# Nanobody substitutions against an RlpA-like double-psi beta-barrel protein

The starting design is a 112-residue nanobody that the model cannot place on its target with any confidence. That target is an RlpA-like protein double-psi beta-barrel domain-containing protein from Agaricomycetes, or possibly one domain of it.

Target sequence: MSSHFSHFTLQLIVPLAGLGACGIVNKDTDYIAAVSHLLFDNYPGYKGGNPNNNPMCGRKVTATYKGKSVTVALTDRCEGCAVTDLDFSPSAFNQLADFALGRLSGVTWVWN

Starting nanobody: EVQLVESGGGLVQAGGSLRLSCVASGIILELHIMAWYRQPPGNERDWVATIDGDSTTYADSVKGRFTVSRDNAKNTLYLQMNSLEPEDTATYYCWDFQSLIWGQGTLVTVSS

Backbone model:
């Protein structure tokens, strides 16, 4: 279980039927997120090259916002994210807050 | 704030053993994804081993010879290196994936 940090979450809609960095087709109804390129590219044991081989792929994290939590699988890489941002699928975002808010500040998350 | 201090490096004959230590402050090691990397003279930094909770993984070149472990009471990460070869000569670094902080490194020299 990871040390707790206060994080800002930059929420972006995962592209519909989009092939993510992990080689998995990401769907809006899946409980998934993209992690920042800073964490993706530096994940221990990842050698670069084919992003599908990143050991991070499929790893789960739990995010908490104002007493609500959601567990998501990491399946994609976010180039525009700050180091600790997560870019949730709409279904995962809605577990924490109304998707119409678009962006939540003060989300915390931990590696499972 | 986060500090990682490696020790235990030195000169050792081929076939010998060393145990490296990494003392952490500013984080609780048990809650972090921690790794050992090494940088051979004149070469790039290579991943060696990862510890994440109770799970450990190793680079193929060190499997069966190196063991990563953690003493939670001392907040200290260890790398036990057995059956050392001259190709293991490198500066060894402790790395906290979640803070992206490196230690200063400890030099291991394996003589033939």
């Amino acid at each position: 279980m990871s040390s707790h940090f206060s994080h800002f979450t930059l929420q972006l809609i995962v592209p519909l039927a989009g092939l993510g960095a992990c080689g998995i087709v990401n769907k809006d109804t899946d409980y998934i997120a993209a992690v920042s390129h800073l964490l993706f590219d530096n994940y221990p044991g990842y050698k670069g090259g084919n992003p599908n081989n990143n050991p991070m792929c499929g790893r789960k994290v739990t995010a908490t916002y104002k007493g609500k939590s959601v567990t998501v699988a990491l399946t994609d890489r976010c180039e525009g994210c700050a180091v600790t941002d997560l870019d949730f699928s709409p279904s995962a975002f809605n577990q924490l807050a109304d998707f119409a808010l678009g962006r939540l500040s003060g989300v915390t998350w931990v590696w499972n | 704030e986060v500090q990682l201090v490696e020790s235990g490096g030195g000169l050792v004959q081929a076939g010998g053993s060393l145990r490296l230590s990494c003392v952490a402050s500013g984080i609780i090691l048990e809650l972090h994804i921690m790794a050992w990397y090494r940088q051979p003279p004149g070469n790039e930094r290579d991943w060696v081993a990862t510890i994440d909770g109770d799970s450990t993984t190793y680079a193929d070149s060190v499997k069966g010879r190196f063991t990563v472990s953690r003493d939670n009471a001392k907040n200290t990460l260890y790398l036990q290196m057995n059956s050392l070869e001259p190709e293991d000569t490198a500066t060894y670094y402790c790395w906290d994936f979640q803070s992206l902080i490196w230690g200063q490194g400890t030099l291991v020299t394996v003589s033939s």

All structures and changes in binding described here are predictions, not measurements. Residues are numbered sequentially along each chain, not by an antibody scheme. Every substitution is in the nanobody, and each mutant is compared with its parent, the best design so far.

## 1. T50V/F97Y

With T50V in CDR2 and F97Y in CDR3, predicted affinity falls. One substitution removes a hydroxyl and the other adds one to an aromatic ring. Neither parent nor mutant docks reliably, so contacts offer no explanation.

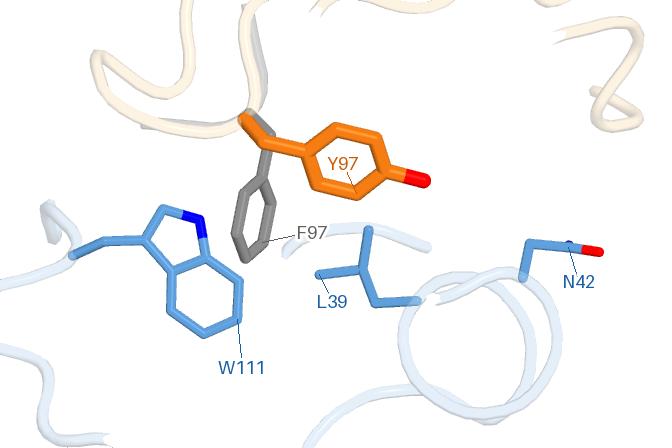
F97Y near target L39, N42 and W111, with the old binder laid onto the new pose; the old side chain is gray, the new orange and the target blue. Only one of the repeated predictions is pictured each time, with dashes for its possible hydrogen bonds; some don't hold up in repeat predictions, and the text doesn't count them.

## 2. H32K

H32K, in CDR1, gives a poorer predicted binder. A flexible, positively charged chain replaces the imidazole ring, and the nanobody's placement stays uncertain.

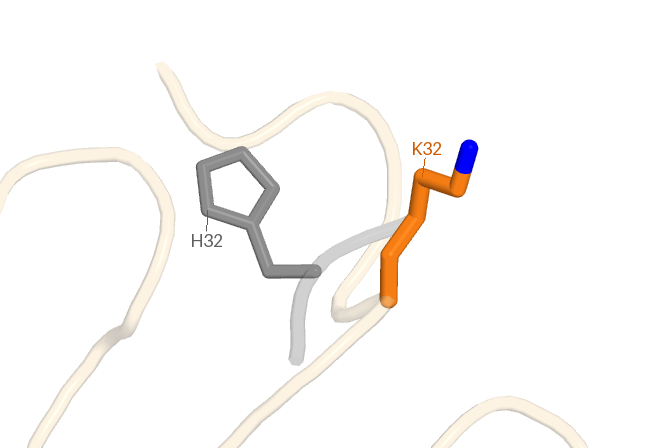
H32K, old binder on the new pose, with no target residue close enough to draw.

## 3. L31I/L100F

Combining L31I in CDR1 with L100F in CDR3 is inferior by the score. Both positions stay hydrophobic, one changing its branching and the other growing. No dependable interface emerges to interpret.

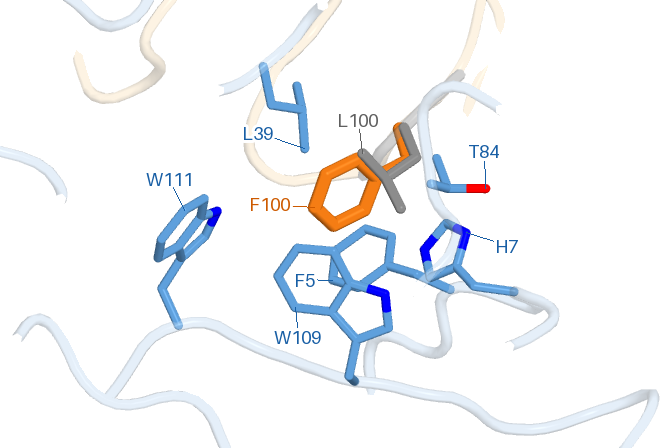
L100F near target L39, T84 and W111, old binder on the new pose.

## 4. F97I/L100E

The CDR3 mutant F97I/L100E is less likely to bind, by the model. It trades a ring for a branched aliphatic chain and a leucine for an acid, and still finds no settled orientation.

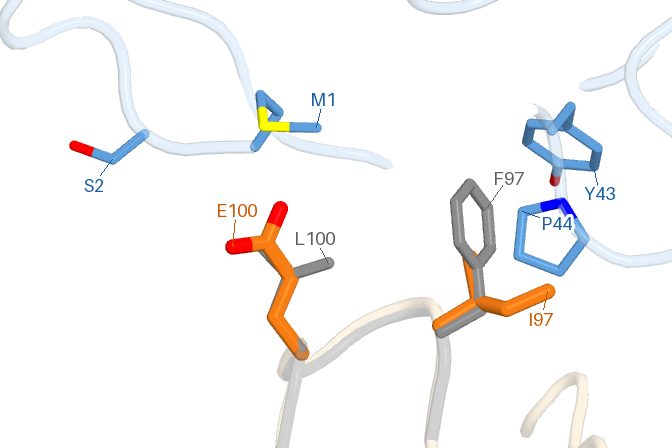
F97I/L100E near target Y43 and P44, old binder on the new pose.

## 5. L100I

Predicted affinity falls with L100I, which only moves the branch point of this CDR3 side chain. Both poses are too uncertain to show why, and the starting design remains the parent.

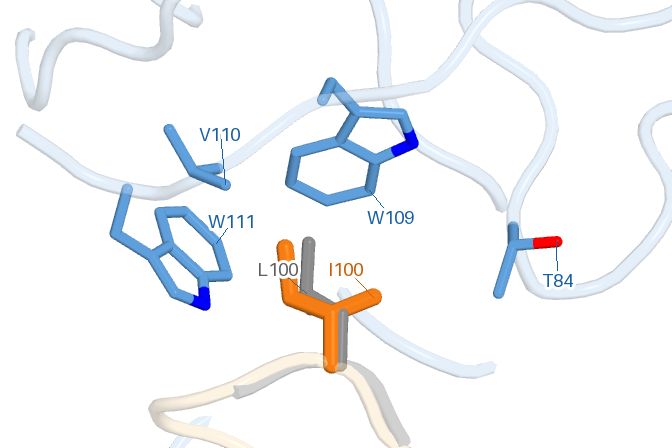
L100I near target T84, W109 and W111, old binder on the new pose.

## 6. H32L/F97L

H32L/F97L is a far better predicted binder and becomes the parent. A well-defined complex now appears. In CDR3, L97 rests against target loop residues Y43 and P44 and makes a backbone hydrogen bond to target W111. In CDR1, L32 has no consistent contact.

Leucine may fit this nonpolar patch better than a rigid phenyl ring, but L32 could help indirectly by shaping its loop. This mutant cannot separate the two.

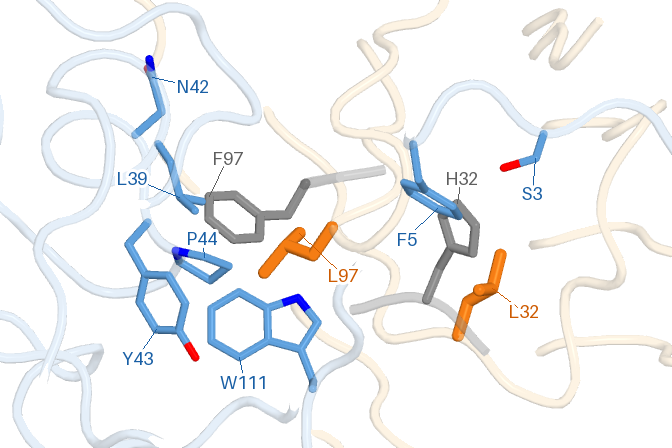
H32L/F97L with target Y43, P44 and W111.

## 7. T50K/S99R

T50K/S99R is far inferior by the score. In the parent, T50 of CDR2 lies against target P44, and S99 of CDR3 grazes target T84. With two long cationic chains in their place, the defined pose disappears. Crowding or poorly accommodated charge at either site could be responsible.

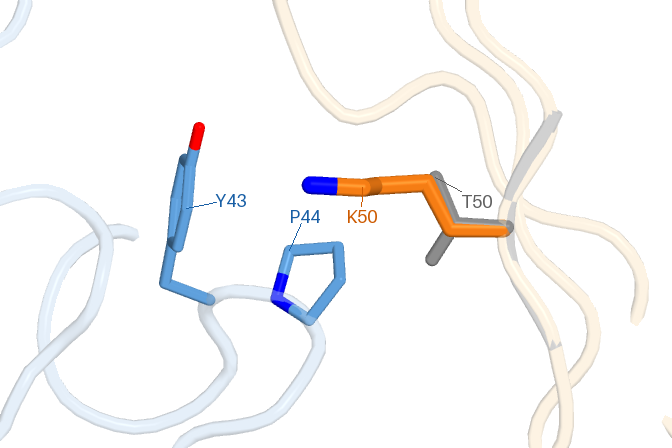
T50K near target Y43 and P44, with the mutant laid onto the parent's pose.

## 8. G53D/Q98E

Predicted affinity falls sharply with G53D/Q98E. G53, in CDR2, has no persistent contact, whereas Q98, in CDR3, hydrogen-bonds to the backbone of target W109 and W111 and packs against V110 between them. The mutant no longer docks reliably.

An amide can both donate and accept hydrogen bonds, while a carboxylate only accepts, so glutamate probably suits this strand poorly. Losing glycine's flexibility may also matter.

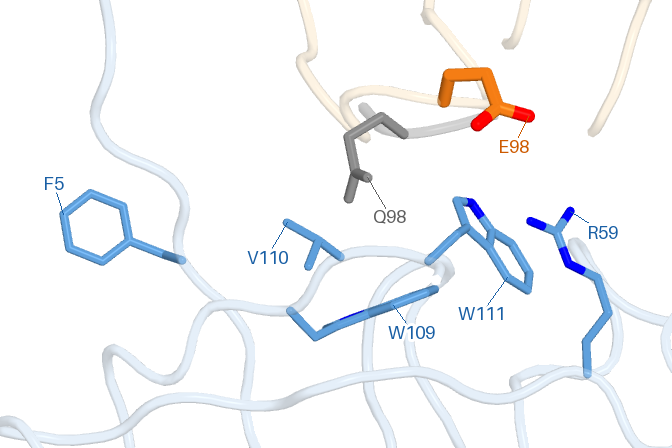
Q98E with target W109, V110 and W111.

## 9. I28G/D52E

I28G/D52E is more likely to bind, by the model, and both substitutions pass into the next parent. In CDR2, D52 only brushes target R59, but E52, longer by one methylene, forms a salt bridge with it. In CDR1, I28 has no stable contact, and G28 lightly touches target S3 and H4. The salt bridge is the more obvious explanation, though neither change is tested alone.

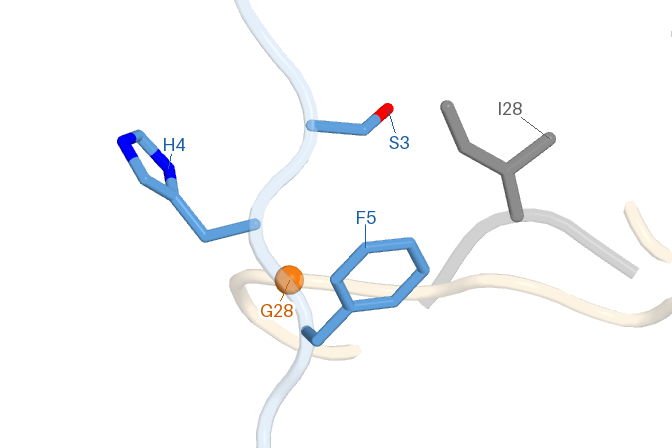
I28G near target S3, H4 and F5, old binder on the new pose.

## 10. L97F/S99G

The CDR3 mutant L97F/S99G is a much poorer predicted binder. Its placement becomes uncertain, leaving no dependable counterpart to L97's contacts with target Y43, P44 and W111 or S99's slight contact with T84. The restored ring may fit badly, or glycine may loosen the loop.

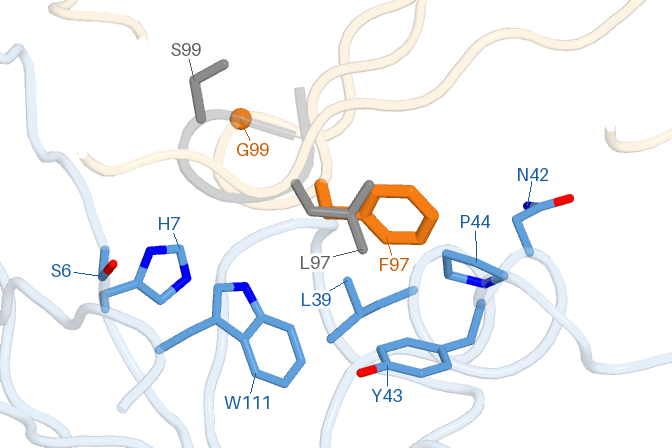
L97F/S99G with target Y43, P44 and W111.

## 11. I33H/Q98N

I33H/Q98N is inferior by the score. In CDR1, histidine packs against target W111 as isoleucine does. In CDR3, N98 loses glutamine's hydrogen bonds to the target strand and its packing on V110, making only glancing contact with target S3, F5 and W111. The shorter amide probably cannot reach the backbone, although histidine may share the cost.

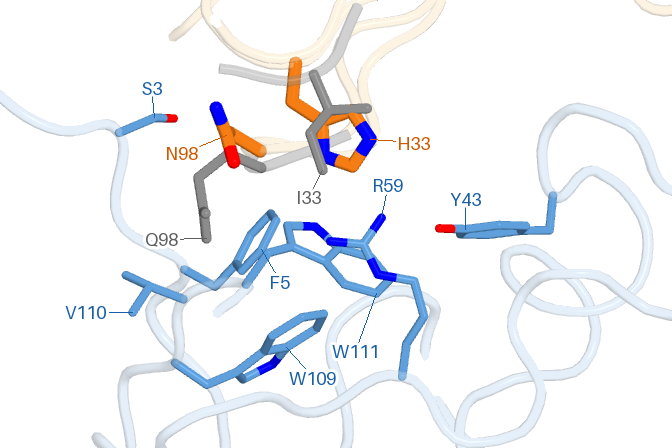
I33H/Q98N with target W109, V110 and W111.

## 12. L29T/T50Y

Predicted affinity is essentially unchanged by L29T/T50Y, and the parent is retained. Y50 keeps threonine's contact with target P44 and adds a hydrogen bond to target R59, while T29, in CDR1, loses leucine's faint contact with target S3. Position 50 can evidently accommodate a ring, but the extra bond brings no net gain in this pairing.

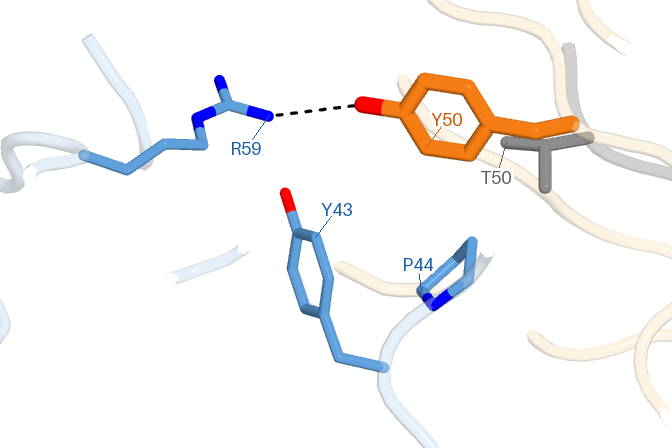
T50Y with target Y43, P44 and R59.

## 13. L97I/S99T

With L97I/S99T, the nanobody is far less likely to bind, by the model. The pose that holds L97 against target Y43 and P44, and S99 near target T84, is no longer reliable. Both new residues are beta-branched, and either might constrain the CDR3 backbone near its hydrogen bonds to the target.

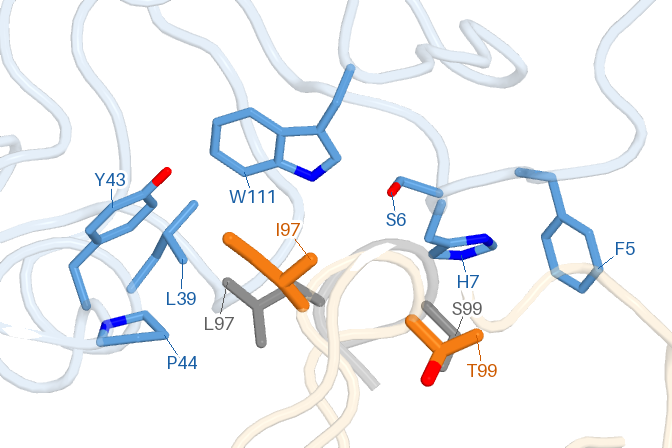
L97I/S99T with target Y43, P44 and W111.

## 14. S99N

S99N yields a poorer predicted binder. Asparagine skims target T84 just as serine does, so the contacts do not explain the loss. An effect on the shape of CDR3 is possible.

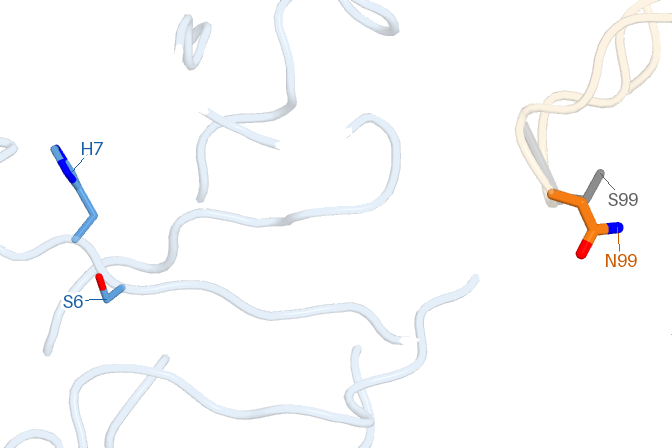
S99N with target S6 and H7.

## 15. I33Y

Predicted affinity rises with I33Y, and this mutant becomes the parent. Isoleucine packs only against target W111. Tyrosine keeps that contact, adds packing against target Y43, and hydrogen-bonds to both Y43 and target R59. Meanwhile, nanobody L97 gives up its own contact with Y43.

A ring tipped with a hydroxyl appears well matched to a site that combines aromatic surfaces with polar groups.

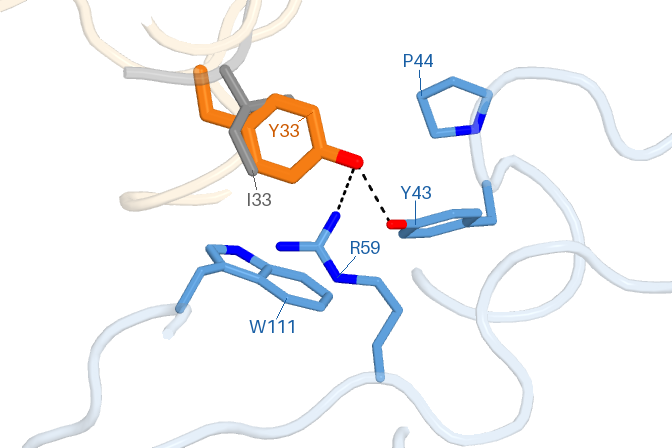
I33Y with target Y43, R59 and W111.

## 16. L97F

L97F is far inferior by the score. Like leucine, phenylalanine contacts target P44 and makes the backbone hydrogen bond to W111. It also reaches target Y43, but the nanobody sits in a different pose. The ring may be too bulky for the parent's arrangement. As a single substitution, this shows that leucine is preferred here and suggests that F97L contributed to the gain in mutant 6.

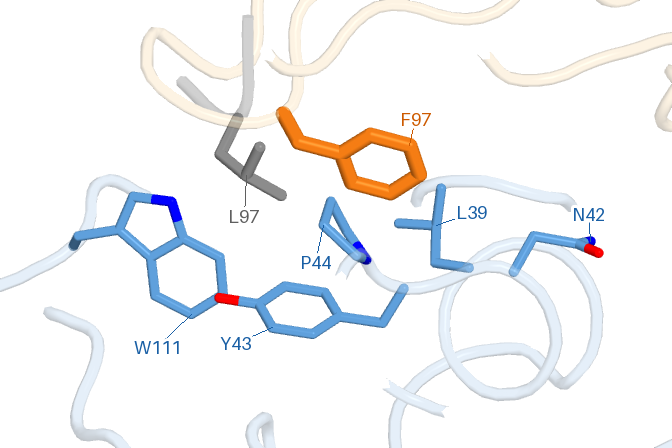
L97F with target Y43, P44 and W111.

## 17. W95Q

W95Q makes a much poorer predicted binder. At the base of CDR3, W95 lies against L39 and N42 in a target helix. With glutamine there, the model cannot position the nanobody confidently, probably because a small polar chain cannot replace the broad indole surface.

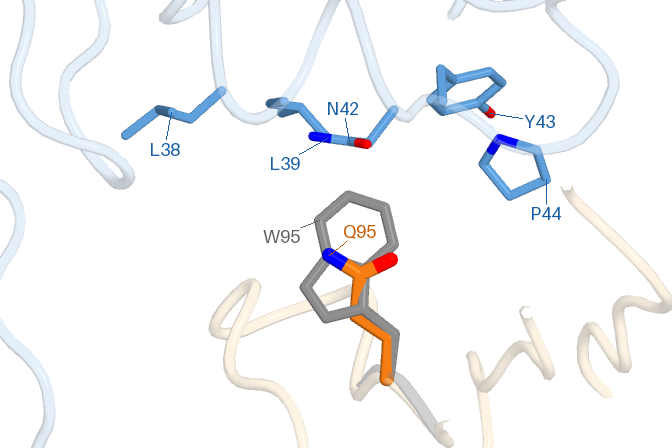
W95Q near target L39 and N42, with the mutant laid onto the parent's pose.

## The resulting design and what the target favors

The best design is mutant 15, which carries I28G/H32L/I33Y/D52E/F97L. It is a far better predicted binder than the start, and its interface is modelled with confidence.

Final nanobody: EVQLVESGGGLVQAGGSLRLSCVASGIGLELLYMAWYRQPPGNERDWVATIEGDSTTYADSVKGRFTVSRDNAKNTLYLQMNSLEPEDTATYYCWDLQSLIWGQGTLVTVSS

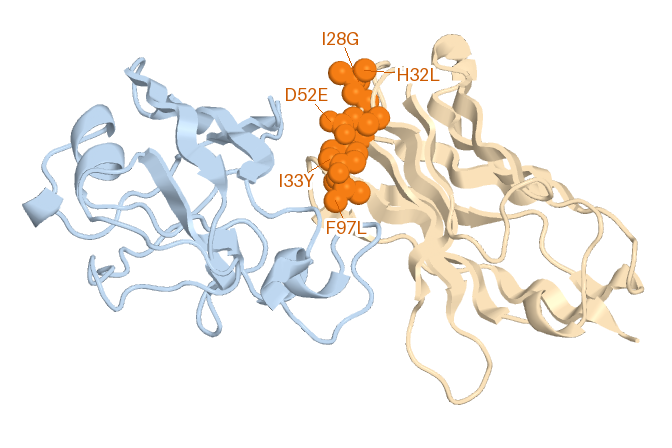
The whole final complex, with the target pale blue, the nanobody pale orange and the side chains that differ from the start as orange spheres.

The predictions favor a CDR3 that spans the target's helix, adjoining loop and terminal strand. It needs a large aromatic residue at 95 against L39 and N42, and leucine at 97 against P44. Glutamine at 98 appears to have the length and amide chemistry for the backbone of W109 and W111. L100 covers target L39, V83 and T84, though it is never varied in a well-defined complex.

Outside CDR3, the model favors tyrosine at 33, bridging target Y43, R59 and W111, and probably glutamate at 52 to pair with R59. T50 and framework W47 lie against target P44, with W47 also covering G45. Framework Y37 hydrogen-bonds to the backbone of target N42, and W102 packs against that residue. These framework positions remain untested.

The clearest substitutions to avoid, by the model, are phenylalanine at 97, glutamine at 95 and asparagine in place of S99. Paired substitutions also caution against shortening or charging Q98, placing positive charges at 50 and 99, and introducing beta-branching at 97 and 99.